A proline on a helix of the Kribbella arsenate reductase sits in the middle of the site this 64-residue minibinder addresses, with alanines, a leucine and several acidic side chains around it. The structures here are modeled, and every effect on binding is a prediction rather than a measurement.

Target: MTDHLAWAPAACTLPTAEQPLRVAEFDQLFADHLRNANRVDPQTLDLTLAAEARDTTADLTARESECCSFFAFTLTEPTDGHFHLRIGVPPTQVAVLDGLADRLPA

Starting binder: SKNFTAAERRQIRLYRRTLKYLNQYIAYLRRKLRNGEDPKQTKKDLRDLYALRRKIRRKLKAAL

That proline is target P20. The binder's first helix makes most of the starting contacts, and its second adds D45 and L49. Below, target residues are marked as such, and all others are the binder's. Each step is compared with the baseline, the best design up to that point.

## Step 1: R17→A

R17→A causes a large predicted loss. The arginine on the first helix lies against target A24 and D27, whereas alanine only grazes target A24. A methyl group is probably too short to cover this patch, and R17 stays.

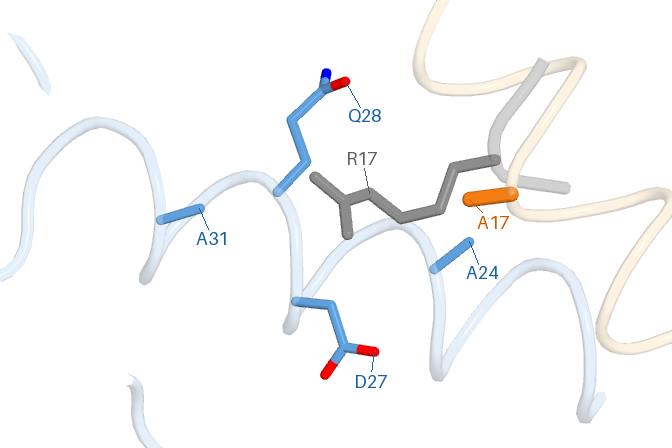
R17→A beside target A24, D27 and Q28, with the old side chain gray, the new one orange and target residues blue. Dashes in these pictures mark polar contacts in a single prediction; the text counts only contacts that most of the models share.

## Step 2: R13→L + L22→K + R31→Q

With R13→L + L22→K + R31→Q, predicted binding is sharply reduced. In the baseline, R13 forms a salt bridge with target D32, L22 rests on target P20, and R31 has no regular partner. The variant cannot be placed reliably and is dropped. Putting a charge beside the proline may hurt, but these edits cannot be separated.

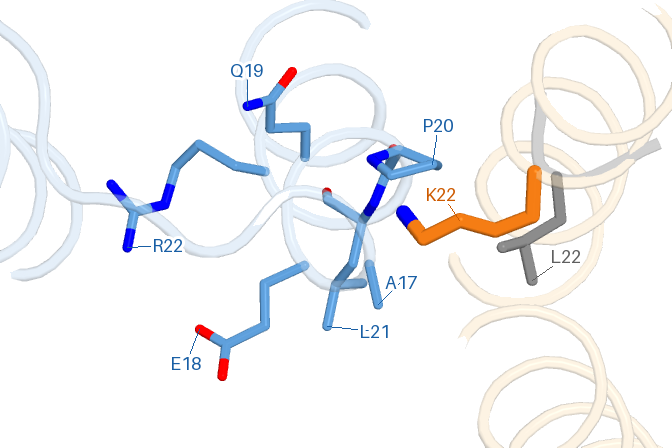
L22→K, overlaid on the earlier pose, near target P20 and L21.

## Step 3: R31→L

R31→L brings a predicted gain and enters the baseline. Neither side chain touches the target consistently, so contacts do not explain the result. An effect on the binder's own first helix is possible.

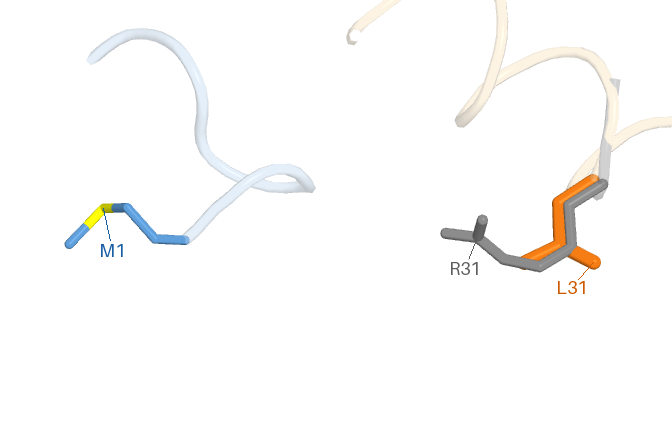
R31→L shown with target M1.

## Step 4: Y25→V

Y25→V greatly reduces predicted binding. The tyrosine spans target L5, T16 and P20. Valine meets target H4, L5 and P20 but misses the threonine, while Y21 gains a hydrogen bond to target R103. Valine's shorter reach and poorer fit in a helix could both matter. Y25 is kept.

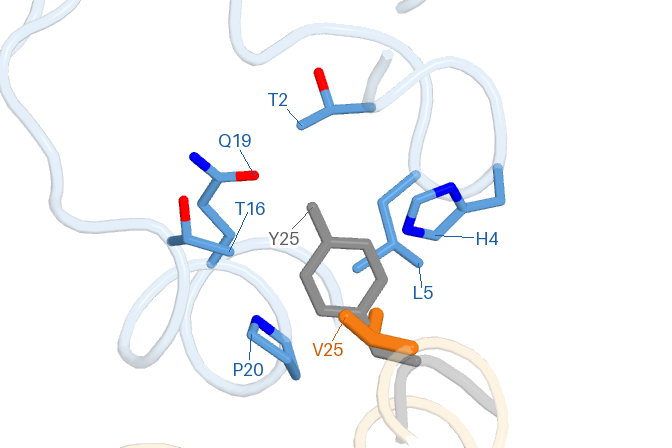
Y25→V among target H4, L5, T16 and P20.

## Step 5: R10→K + R17→M + T18→I

R10→K + R17→M + T18→I gives a predicted loss and is set aside. K10 keeps a backbone hydrogen bond with target Q28 and adds a hydrogen bond to target H33. M17 retains target A24 and Q28 but loses target D27, and I18 touches target L21 as threonine does. Elsewhere, L52 reaches target L21, and L14 loses its backbone hydrogen bond with target Q28. No single edit can be blamed from this result.

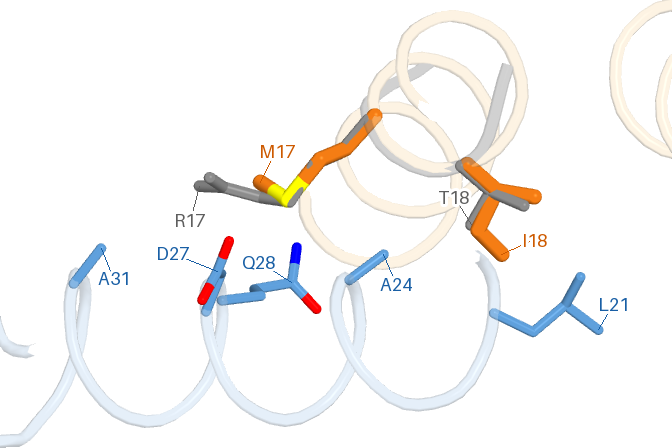
R17→M + T18→I facing target L21, A24, D27 and Q28.

## Step 6: R17→E

R17→E produces a large predicted loss, so arginine remains. It lies along target A24, D27 and Q28, while the glutamate variant has no dependable bound arrangement. Repulsion between the new carboxylate and target D27 is a plausible cause.

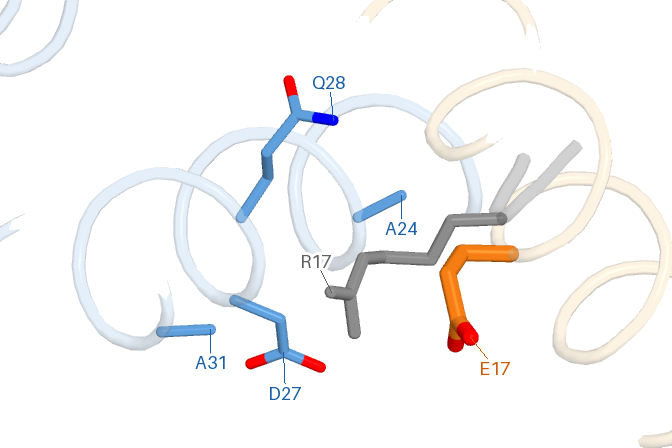
R17→E near target A24, D27 and Q28.

## Step 7: T18→I

With T18→I alone, predicted binding is improved, and the edit is carried forward. Isoleucine extends the contact from target L21 to target A24 as well, and this nonpolar patch probably prefers hydrocarbon to threonine's hydroxyl. R17 gains a hydrogen bond to target Q28 as R10 and L14 lose their backbone bonds to it, and L49 leaves target P20. The loss in step 5 therefore seems to involve the other edits made there.

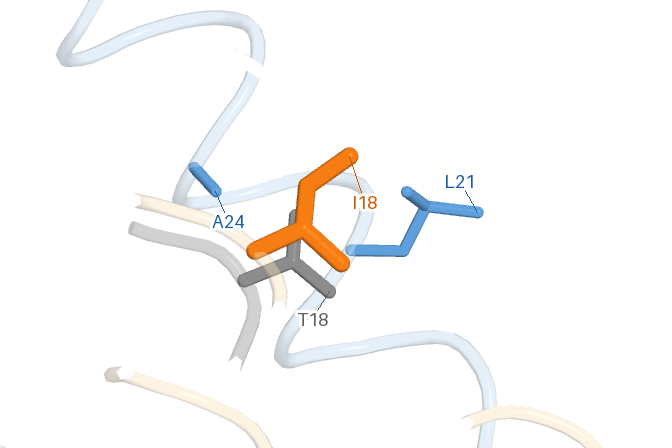
T18→I against target L21 and A24.

## Step 8: Q24→I

Q24→I leaves predicted binding essentially unchanged. Glutamine only brushes target M1, and isoleucine finds no lasting contact, suggesting a peripheral position. Y25 picks up a hydrogen bond to target Q19 without evident benefit. The baseline keeps Q24.

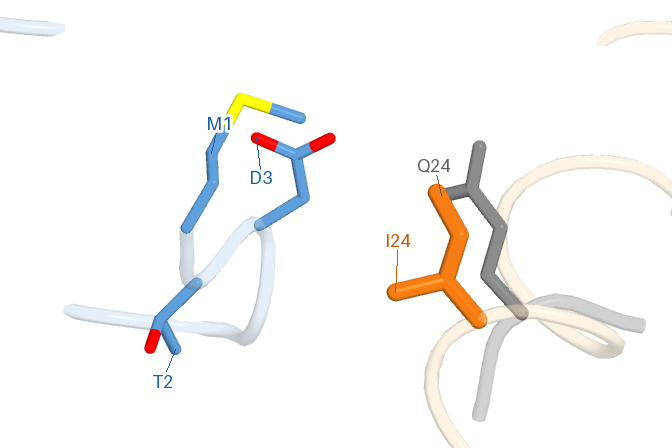
Q24→I near target M1, T2 and D3.

## Step 9: R13→Q

R13→Q makes little predicted difference and is not adopted. The salt bridge to target D32 gives way to a hydrogen bond with target Q28, so one polar contact may be compensating for the other.

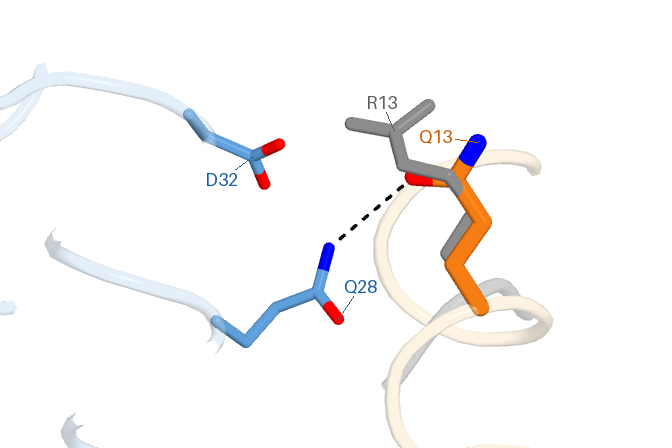
R13→Q with target Q28 and D32.

## Step 10: L29→Y

L29→Y yields a predicted gain and joins the baseline. Leucine, late in the first helix, makes no sustained contact, but the longer tyrosine reaches target T16. Nearby Y25 also settles against target Q19 and hydrogen-bonds to it. The ring appears to extend this end of the interface.

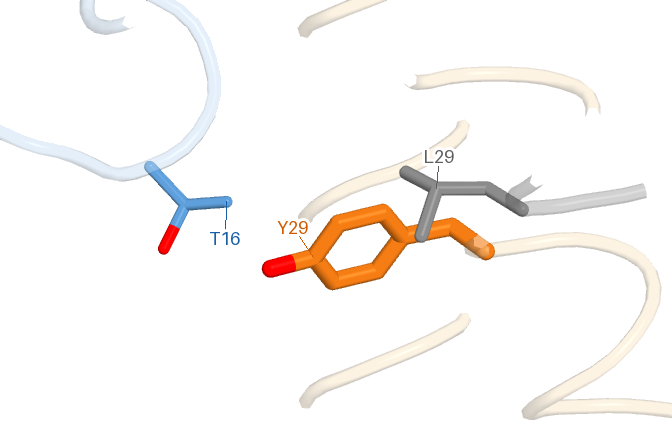
L29→Y beside target T16.

## Step 11: Y28→F

After Y28→F, predicted binding is about the same. Removing the hydroxyl shifts the ring's contact from target M1 to target T2, at the tip of that chain. The hydroxyl seems to add little, and the baseline stands.

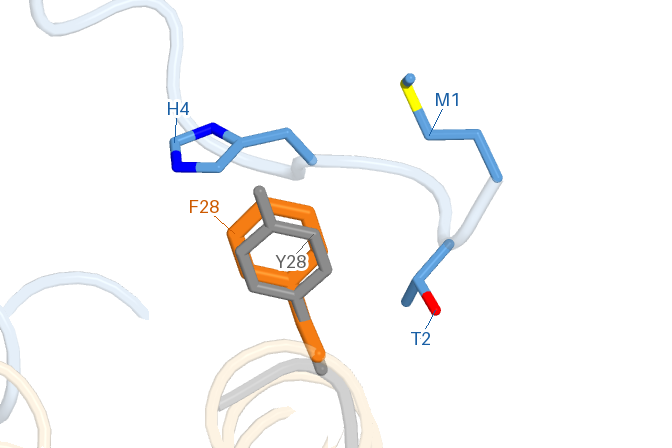
Y28→F near target M1, T2 and H4.

## Step 12: L22→P + D45→K + D48→H

L22→P + D45→K + D48→H leads to a large predicted loss and is discarded. In the baseline, L22 covers target P20 and L21, while on the second helix D45 meets target T16 and D48 skims target A17. The variant's placement is too uncertain to read contacts from. Proline tends to break helices, making it a reasonable suspect, though the charge changes may also contribute.

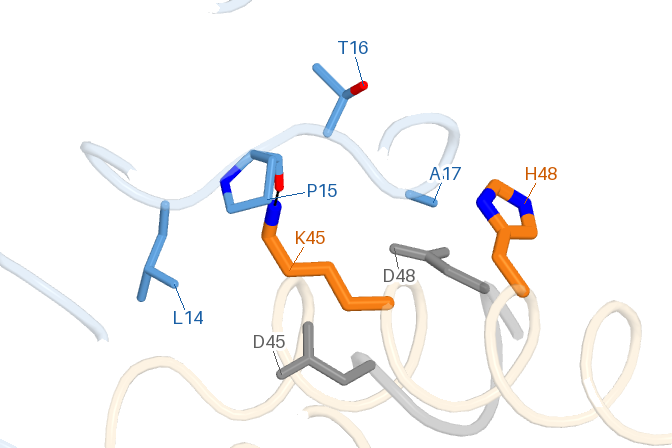
D45→K + D48→H near target P15, T16 and A17.

## Step 13: Y28→I

Y28→I is roughly neutral for predicted binding. Isoleucine touches target H4, where tyrosine touches target M1. Together with step 11, this suggests that the target's N-terminal loop accepts various hydrophobic shapes and needs no aromatic ring here. Y28 stays.

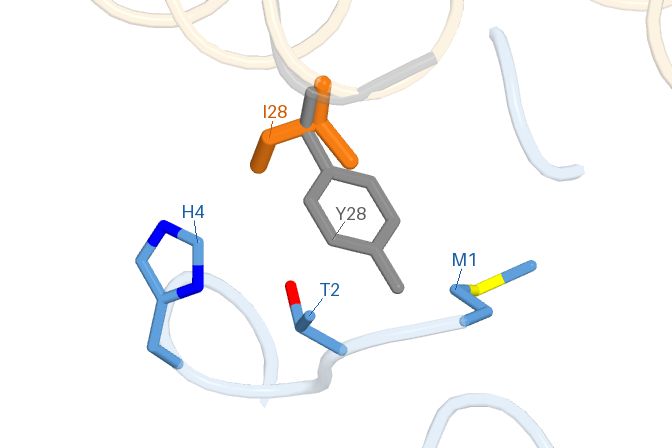
Y28→I alongside target M1, T2 and H4.

## Step 14: R10→D + R17→L + L49→M

R10→D + R17→L + L49→M improves predicted binding, and all three edits are kept. R10 is only loosely engaged by now, whereas D10 makes a backbone hydrogen bond with target Q28 but sits near the like charge of target D32. L17 holds target A24 while giving up arginine's contacts with target D27 and Q28. M49 meets target A17 just as leucine does.

Around them, R13 leans on target Q28, L14 regains its backbone bond to that residue, and Y28 reaches target D3. L22 loses target L21, and Q24 loses target L5. No edit can take the credit alone, but position 17 evidently can do without a positive charge in this setting. Leucine may supply the bulk that alanine lacks.

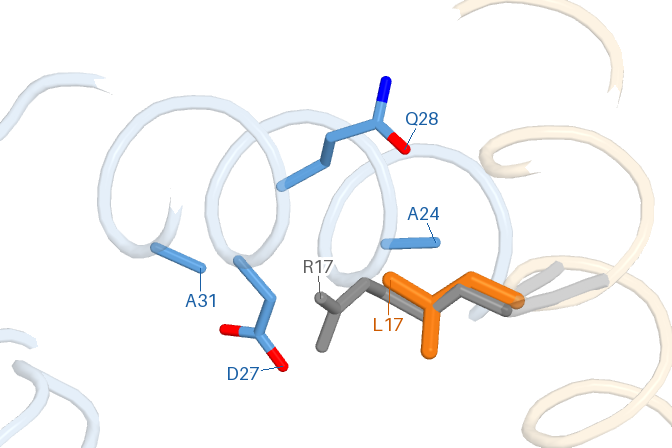
R17→L facing target A24, D27 and Q28.

## Step 15: D10→R

The reversal D10→R leaves predicted binding about level, so D10 stays. Arginine keeps the backbone bond with target Q28 and removes the like-charge pairing, while R13 loses touch with target Q28 and Y21 with target L5. A backbone bond can survive a side-chain swap, which may explain the tolerance. The preceding gain thus more likely comes from L17, M49 or both.

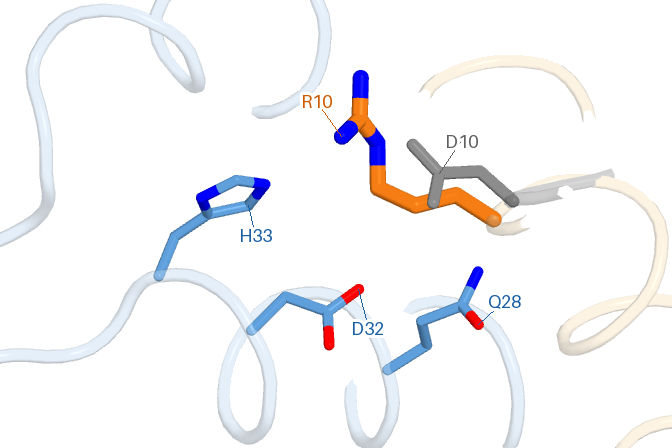
D10→R near target Q28, D32 and H33.

## Step 16: L14→N

L14→N carries a large predicted loss. Leucine fits against target A24, E25 and Q28. Asparagine holds only target Q28, backbone bond included. R13 also comes away from target Q28, and L52 from target E18. Since the side chains are similar in size, the loss probably reflects trading nonpolar surface for an amide. L14 is retained.

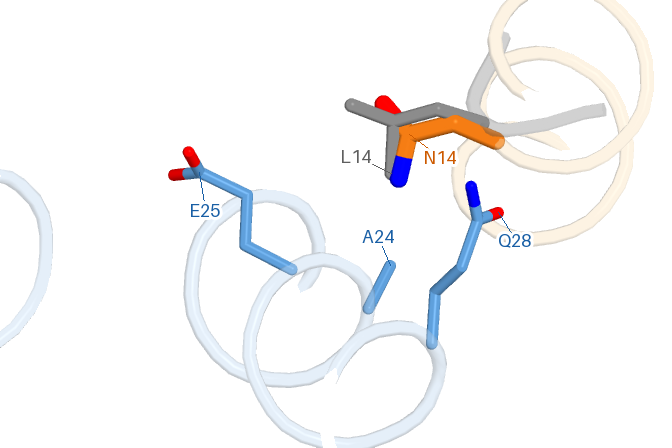
L14→N against target A24, E25 and Q28.

## Step 17: Y21→A + Y28→A + Y29→H

With Y21→A + Y28→A + Y29→H, predicted binding is much reduced, and the baseline holds. Y21 normally nestles among target L5, P20, V23, A24 and D27, hydrogen-bonding to target D27 and R103. Y28 touches target D3, and Y29 target T16. The variant gives no trustworthy complex. Removing the central Y21 ring is the likeliest cause, although that edit is never tested alone.

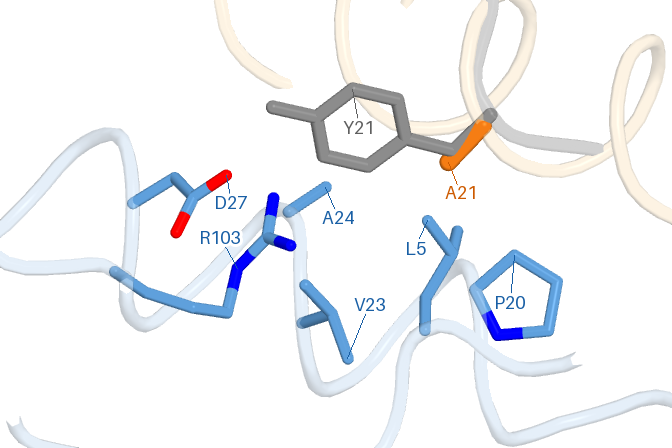
Y21→A, overlaid on the earlier pose, among target L5, P20, V23, A24, D27 and R103.

## What the target wants

The best design is the baseline from step 14, with a large predicted gain over the start and a confidently modeled interface. It carries R10→D + R17→L + T18→I + L29→Y + R31→L + L49→M.

Final binder: SKNFTAAERDQIRLYRLILKYLNQYIAYYRLKLRNGEDPKQTKKDLRDMYALRRKIRRKLKAAL

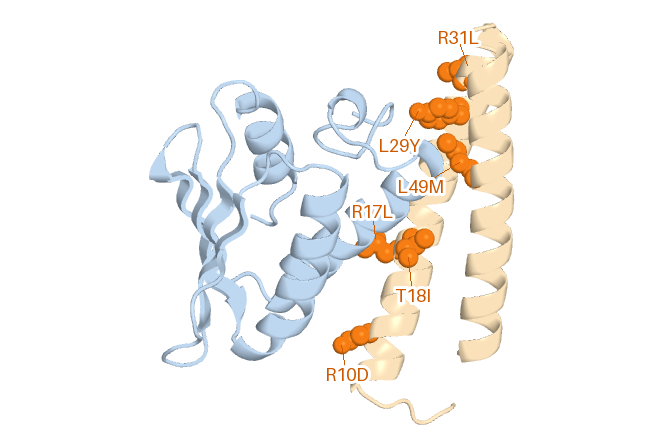
The final complex, with the target pale blue, the binder pale orange and side chains that differ from the start as orange spheres.

The predictions favor a nonpolar stripe on the binder's first helix, with L14, L17, I18 and L22 covering target P20, L21 and A24. They also favor large aromatics along that face: Y21 between target P20 and D27, Y25 across target L5, T16 and P20, and Y29 on target T16. Single edits support L14, I18, Y25 and Y29, while the case for Y21 and L22 rests on contacts and combined edits. On the second helix, D45, M49 and L52 line target T16 through E18. Leucine is also preferred to arginine at position 31, for reasons the interface does not show.

Positions 10, 13, 24 and 28 tolerate the single edits tried. The predictions argue against a tiny or acidic side chain at 17, a polar one at 14 and a small branched one at 25. Less certainly, they disfavor lysine or proline at 22 and removal of the ring at 21.